Q: The target is a DUF4440 domain-containing protein from Ktedonobacter racemifer DSM 44963.

Target sequence: MHLDQPVQREILLVQEQFWKALKTRDASLLATILAPTFVGRSPGEPDQTRGEFITILTAFPISISEIAGEAIEVHVFGEVAVLTGVQVAQLHLPEGRVRSSRVMLSNVFRQEDLSWRMVLSHSFEIVQDL

Starting minibinder: MTEEQREELEYRLVQRALFRKVLEAYRKFVAEHPDDPEGAYEFLKYGFDLYFDILMNPELFAEAKRRLLG

This is the structural model for those sequences.
């Protein structure tokens, strides 16, 4: 773990930039985080390419007021890193309703040209708080 | 502990156990194929996709829970 400390910190920073991009709907920022080969998977939905993921997340009329991680772990294997944990968010629906979201994440990153990019995201929404 | 909190805990424990198995297999693959980093990545991706499918299938998840959590 000690030898991986700088990379773990870097992965956490990339993950925080990802959450910032979702919150601000910043397609340009998302495009710098997601690898060209990115695949996103969620229950009940087709696999999403990088372009599809960006389009879906930035076009929806749902605002995120808060988003953060809980129980985040990062495991580093050379030029591959895996982040796991729970994503917690507050969502504002178009009708003005607010709901919480808890999503189990497994995100895989690869180092490309000295930058870490997300190549795979498995997300599974846990039963929502009511 | 609510039922929803219990379900979340069970998913996290099963996910963590399956994740550990994928990482163990990945480490072995890398050791056996040190000159094939793209193959190692595809192997890791395949393993994660397989365990994601287990988490998504109620019958497979129930079986994994029984085997891994007792």
């Amino acid at each position: 773990m000690h030898l991986d400390q700088p990379v773990q910190r870097e992965i956490l920073l990339v993950q925080e930039q990802f959450w910032k991009a979702l919150k601000t709907r910043d397609a340009s920022l998302l495009a710098t985080i997601l690898a060209p080969t990115f695949v996103g998977r969620s229950p009940g939905e087709p696999d999403q390419t990088r372009g599809e993921f960006i389009t879906i997340l930035t076009a929806f009329p749902i605002s995120i007021s808060e988003i953060a991680g809980e129980a985040i772990e990062v495991h580093v294997f050379g030029e591959v890193a895996v982040l796991t944990g729970v994503q917690v968010a507050q969502l504002h629906l178009p009708e003005g309703r607010v709901r919480s979201s808890r999503v189990m994440l497994s995100n895989v990153f690869r180092q490309e040209d000295l930058s870490w990019r997300m190549v795979l995201s498995h997300s599974f929404e846990i039963v929502q708080d009511l | 502990m609510t039922e929803e909190q219990r379900e979340e805990l069970e998913y996290r424990l099963v996910q963590r156990a399956l994740f550990r198995k994928v990482l163990e297999a990945y480490r072995k693959f890398v050791a056996e194929h040190p000159d094939d980093p793209e193959g190692a990545y595809e192997f890791l991706k395949y393993g994660f996709d397989l365990y994601f499918d287990i988490l998504m299938n109620p019958e497979l998840f129930a079986e994994a829970k029984r085997r891994l959590l007792g």

All structures and binding outcomes here are computed, not measured.

Does F19Q+Y26V+E38Y+D49W leave the target bound more firmly than the starting design does?

A: No, far less firmly in the prediction, and no reliable pose emerges. Originally, binder F19 and Y26 rest against target H75, V82 and F77, while binder E38 and D49 form salt bridges with target R110 and R41. Giving up aromatic packing and charge pairing together probably costs too much.

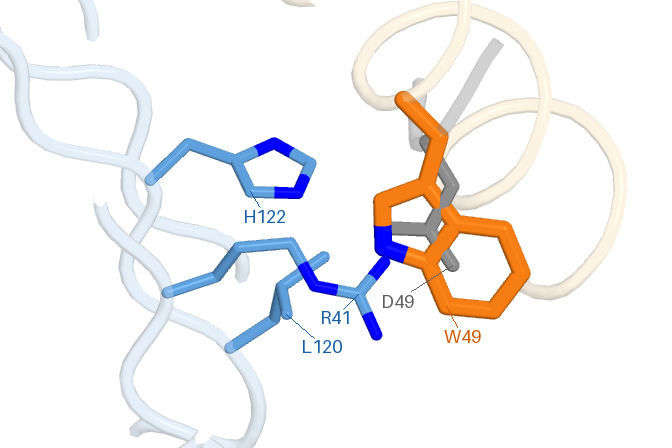
D49W beside target R41, L120 and H122, with the old side chain gray, the new one orange and target residues blue. Only one of the repeated predictions is pictured each time, with dashes for its possible hydrogen bonds; the text counts only contacts that most of the models share.

Q: Judge the F52L variant: does binding drop?

A: Yes, predicted binding drops steeply. F52, on the binder's second helix, lies against target R41, S42, H122 and S123. With leucine the binder finds no dependable placement, suggesting that a smaller hydrophobic group cannot replace the broad ring.

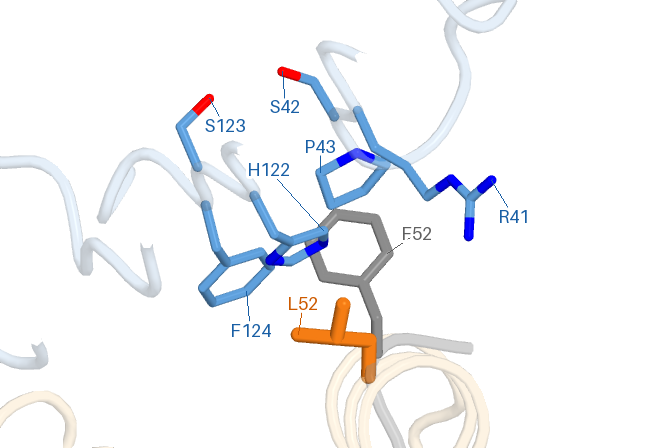
F52L beside target R41, P43, H122 and F124.

Q: Is E4L+R12Y+R16N+L23T something I'd regret ordering?

A: Probably; predicted binding gets much worse, and the pose is uncertain. These first-helix edits remove binder R16's salt bridge with target E73 and replace side chains touching target V127, M104 and F77. Their effects can't be separated.

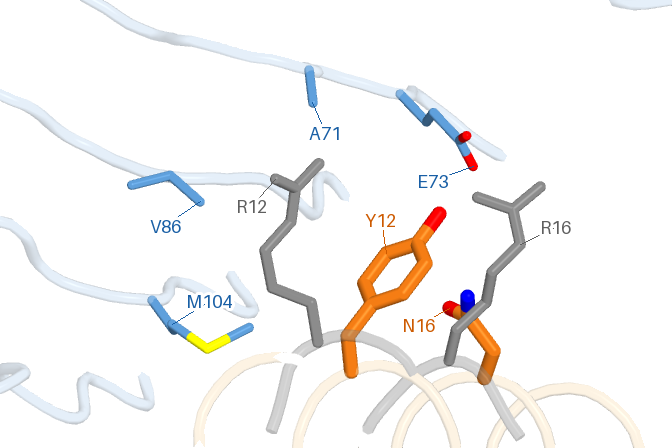
R12Y and R16N beside target E73, V86 and M104.

Q: Does E8D+R27E+E38D+D49E hold the target more firmly?

A: No, far less firmly, as modelled, with no convincing pose. Binder E8, E38 and D49 pair with target R102, R110 and R41, and their replacements keep the charge but alter the reach. Binder R27, against target F77, reverses charge. Either kind of change could contribute.

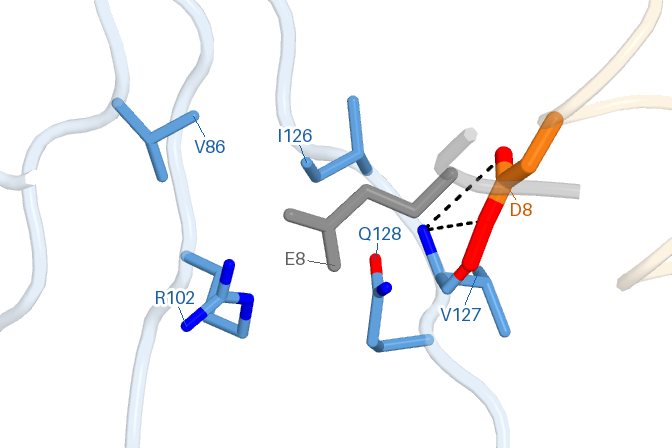
E8D beside target R102 and I126.

Q: Does binding drop with L23M?

A: No, it climbs in the prediction, making this the running best. Methionine meets target F77 just as leucine does, but its flexibility may let neighbours settle. Binder F19 now reaches target F77 too, and binder Q15 gains a hydrogen bond to the backbone of target L105.

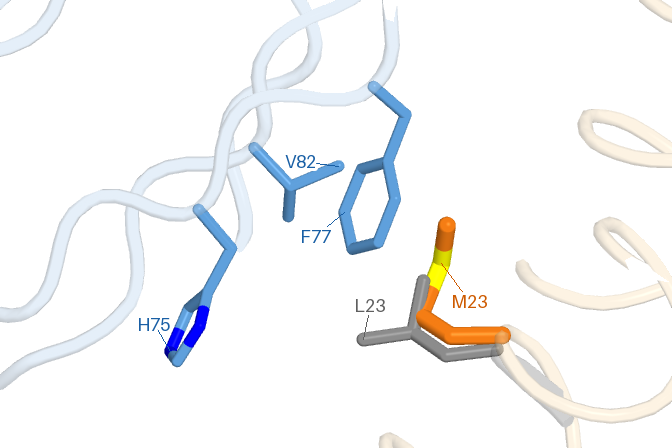
L23M beside target H75, F77 and V82.

Q: Would I regret adding E4Y+L44I?

A: Probably; predicted binding gets worse. Binder E4 and L44 only graze the target, whereas tyrosine sits against target V127 and isoleucine against target V80. These closer contacts don't explain the decline.

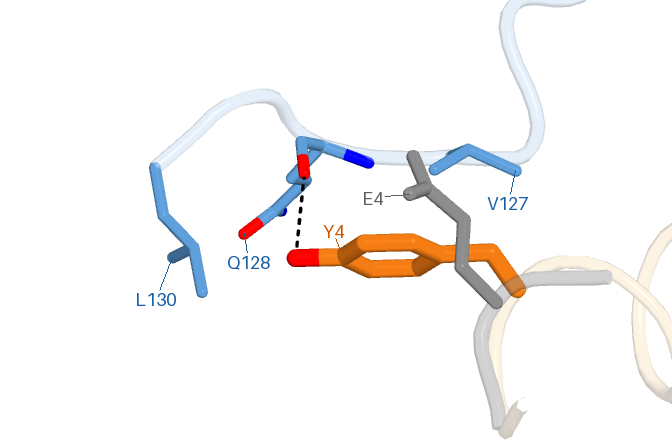
E4Y beside target V127, Q128 and L130.

Q: I'm curious whether Q5E+D53K grips more firmly than the running best.

A: No, its expected grip is far weaker, with no trustworthy pose. Binder Q5 has no steady partner, but binder D53 forms a salt bridge with target R41. Turning that attraction into repulsion is the likelier cause.

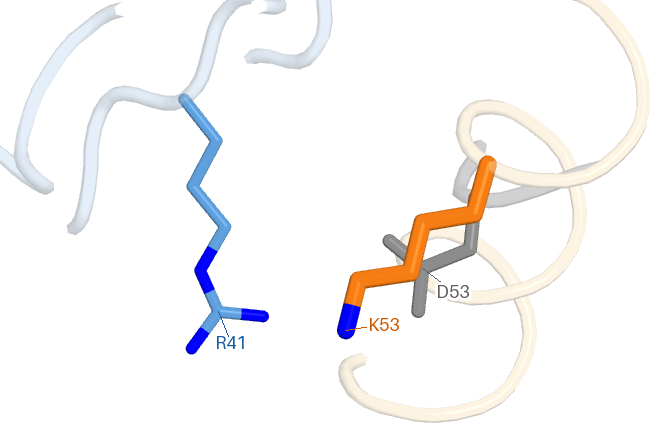
D53K beside target R41.

Q: Judge Y11I+Q15K+F19I+D49E: does binding drop?

A: No, predicted binding climbs, and this becomes the running best. Binder I11 keeps target M104 but loses F124, and binder I19 keeps target F77 and V82 but loses H75. Binder K15 retains the backbone hydrogen bond to target L105 and now touches T84. Binder E49 preserves the salt bridge with target R41 and also lies against it. The group may simply fit the strands better, but no single edit can take credit.

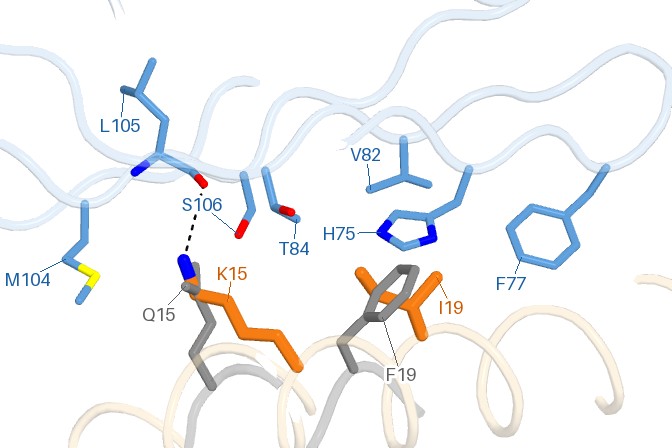
Q15K and F19I beside target F77, V82, T84 and L105.

Q: Is E8D+K15N+Y26K+F48V an order I'd regret?

A: Probably; computed binding gets much worse, and no clear pose remains. Binder F48 covers target V82, V108 and L120, a hydrophobic patch that valine may be too short to fill. The other edits disturb polar links to target R102, L105 and E79, so the cause is unresolved.

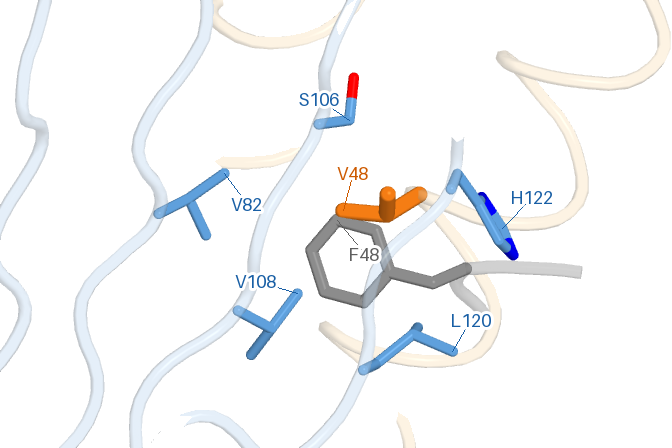
F48V beside target V82, V108 and L120.

Q: Does E8M+L44F bind more firmly than the running best?

A: No, less firmly, by prediction. Binder F44 extends beyond target V80 to V108 and V119, while binder M8 trades a salt bridge with target R102 for contact with M104. Binder Y26 also loses its hydrogen bond to target E79. The added packing apparently doesn't repay those losses.

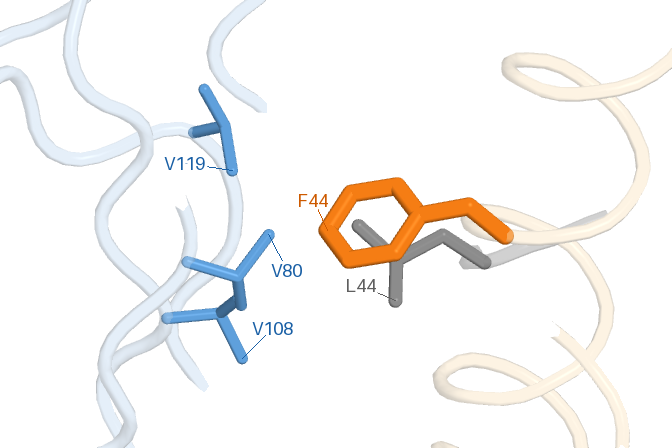
L44F beside target V80, V108 and V119.

Q: Does binding drop with I11M?

A: No, it holds about steady in the prediction. Both side chains touch target M104, which seems to accept either hydrophobic shape. The running best keeps I11.

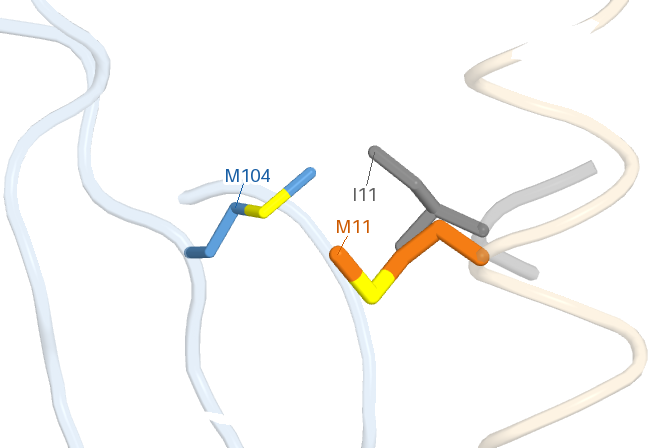
I11M beside target M104.

Q: Would I regret ordering V30K+F48L?

A: No, it improves predicted binding and becomes the running best. Binder V30 has no lasting contact, but lysine reaches along target F77 and forms a salt bridge with E79 in a target loop. Binder L48 keeps target V82 and exchanges V108 and L120 for S106. The pose shifts, bringing binder I19 and M23 onto target H75. Either edit, or both, could drive the gain.

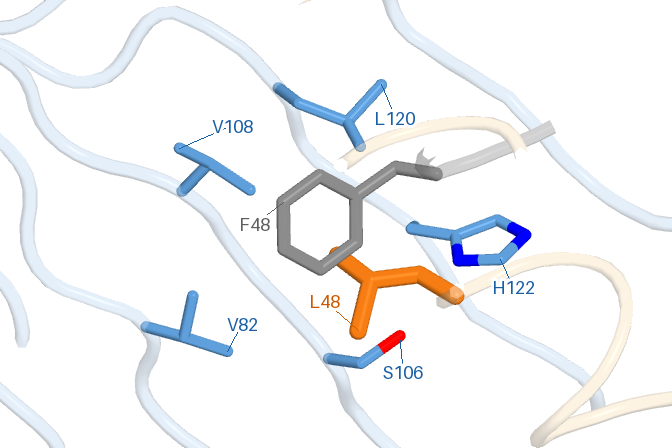
F48L beside target V82, S106, V108 and L120.

Q: Is the target held more firmly with M23A+R27Y+K30F+M56A?

A: No, far less firmly, as modelled. Binder F30 loses the lysine's contacts with target F77 and E79. In a shifted pose, binder A23 leaves target H75 and V82 for F77, and binder A56 keeps target P43 but loses F124. A new hydrogen bond from binder Y27 to the backbone of target V76 seems too little compensation.

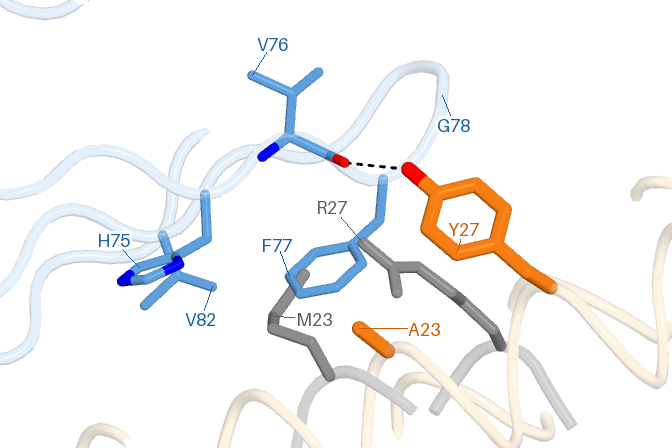
M23A and R27Y beside target H75, V76, F77 and V82.

Q: Judge E49R+L55F: does binding drop?

A: Yes, predicted binding falls sharply. Binder position 49 goes from pairing with target R41 to placing a like charge beside it, which probably outweighs its new salt bridge with target D47. The pose moves, and binder F55 keeps target F124 but loses M104, which may also matter.

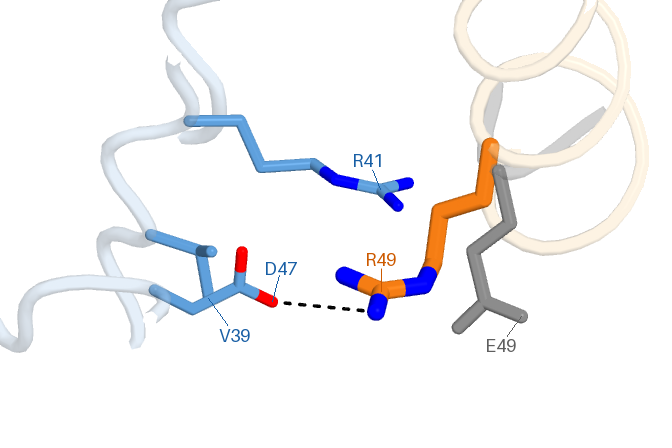
E49R beside target V39, R41 and D47, with the old binder laid onto the new pose.

Q: Is F52V something I'd regret, binding-wise?

A: Probably; expected binding gets much worse. In the running best, binder F52 spans target P43, M104 through S106, and H122 through F124. Valine touches only target R41 and H122 in a displaced pose, and looks too small to bridge the strands.

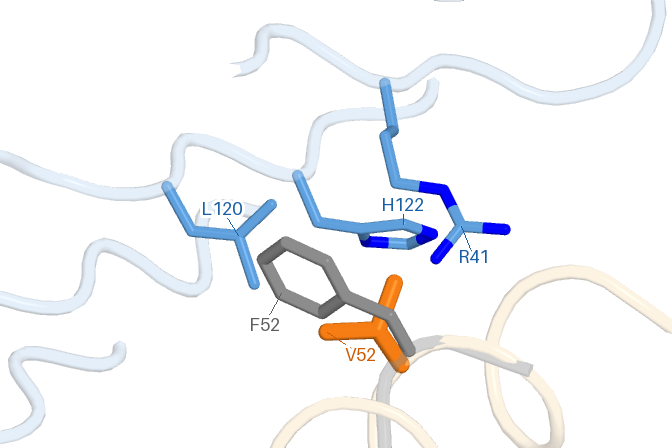
F52V beside target R41, L120 and H122, with the old binder laid onto the new pose.

Q: Does F52E leave the target bound more firmly?

A: No, far less firmly in the prediction. Glutamate hydrogen-bonds to target H122 and touches F124, but abandons P43 and M104 through S106. A polar bond apparently cannot replace the ring's broad packing.

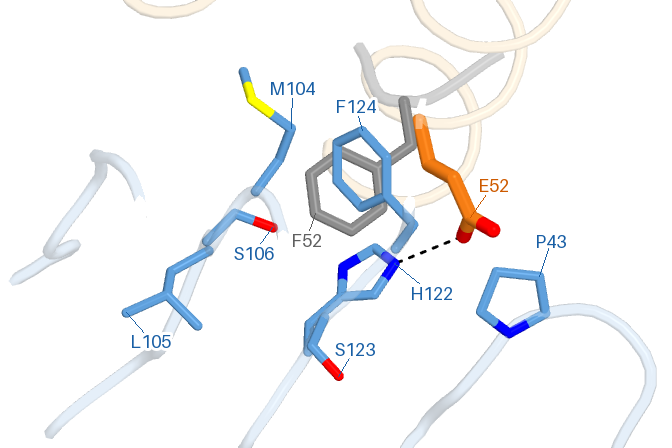
F52E beside target P43, M104, H122 and F124.

Q: Which design is best overall?

A: The one carrying Y11I+Q15K+F19I+L23M+V30K+F48L+D49E, which is predicted to bind far better than the start, with a confidently modelled interface.

Its sequence: MTEEQREELEIRLVKRALIRKVMEAYRKFKAEHPDDPEGAYEFLKYGLELYFDILMNPELFAEAKRRLLG

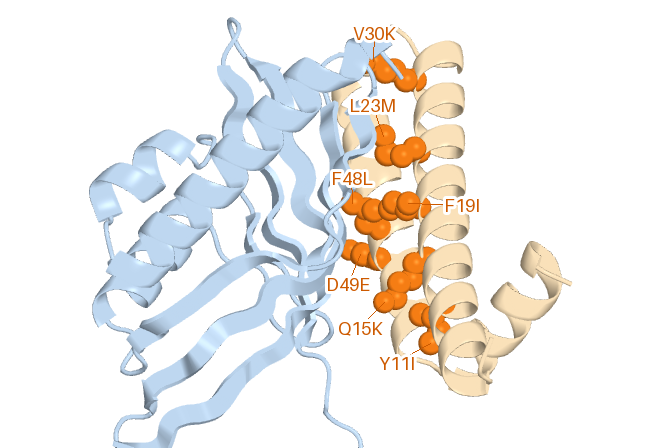
The whole final complex, with the target pale blue, the binder pale orange and side chains that differ from the start as orange spheres.

Q: What does this target want from a binder?

A: The predictions favor hydrophobic cover across its strands, bordered by complementary charges. On the binder's second helix, the clearest preference is phenylalanine at 52, where leucine, valine and glutamate each fare far worse. Binder L44 and L48 cover the area around target V82, and binder L55 and M56 meet target F124. On the first helix, the favored design sets aliphatic I19 and M23 against target H75, and binder Y26, R27 and K30 against target F77.

For charges, the predictions favor acidic binder residues near target R41 and R110, as with binder E49 and E38, and basic ones near target E73 and E79, as with binder R16 and K30, though that evidence comes from combined edits. They argue against adding positive charge near target R41, cutting large packing residues down to alanine or valine, and assuming that extra contact alone makes a better binder.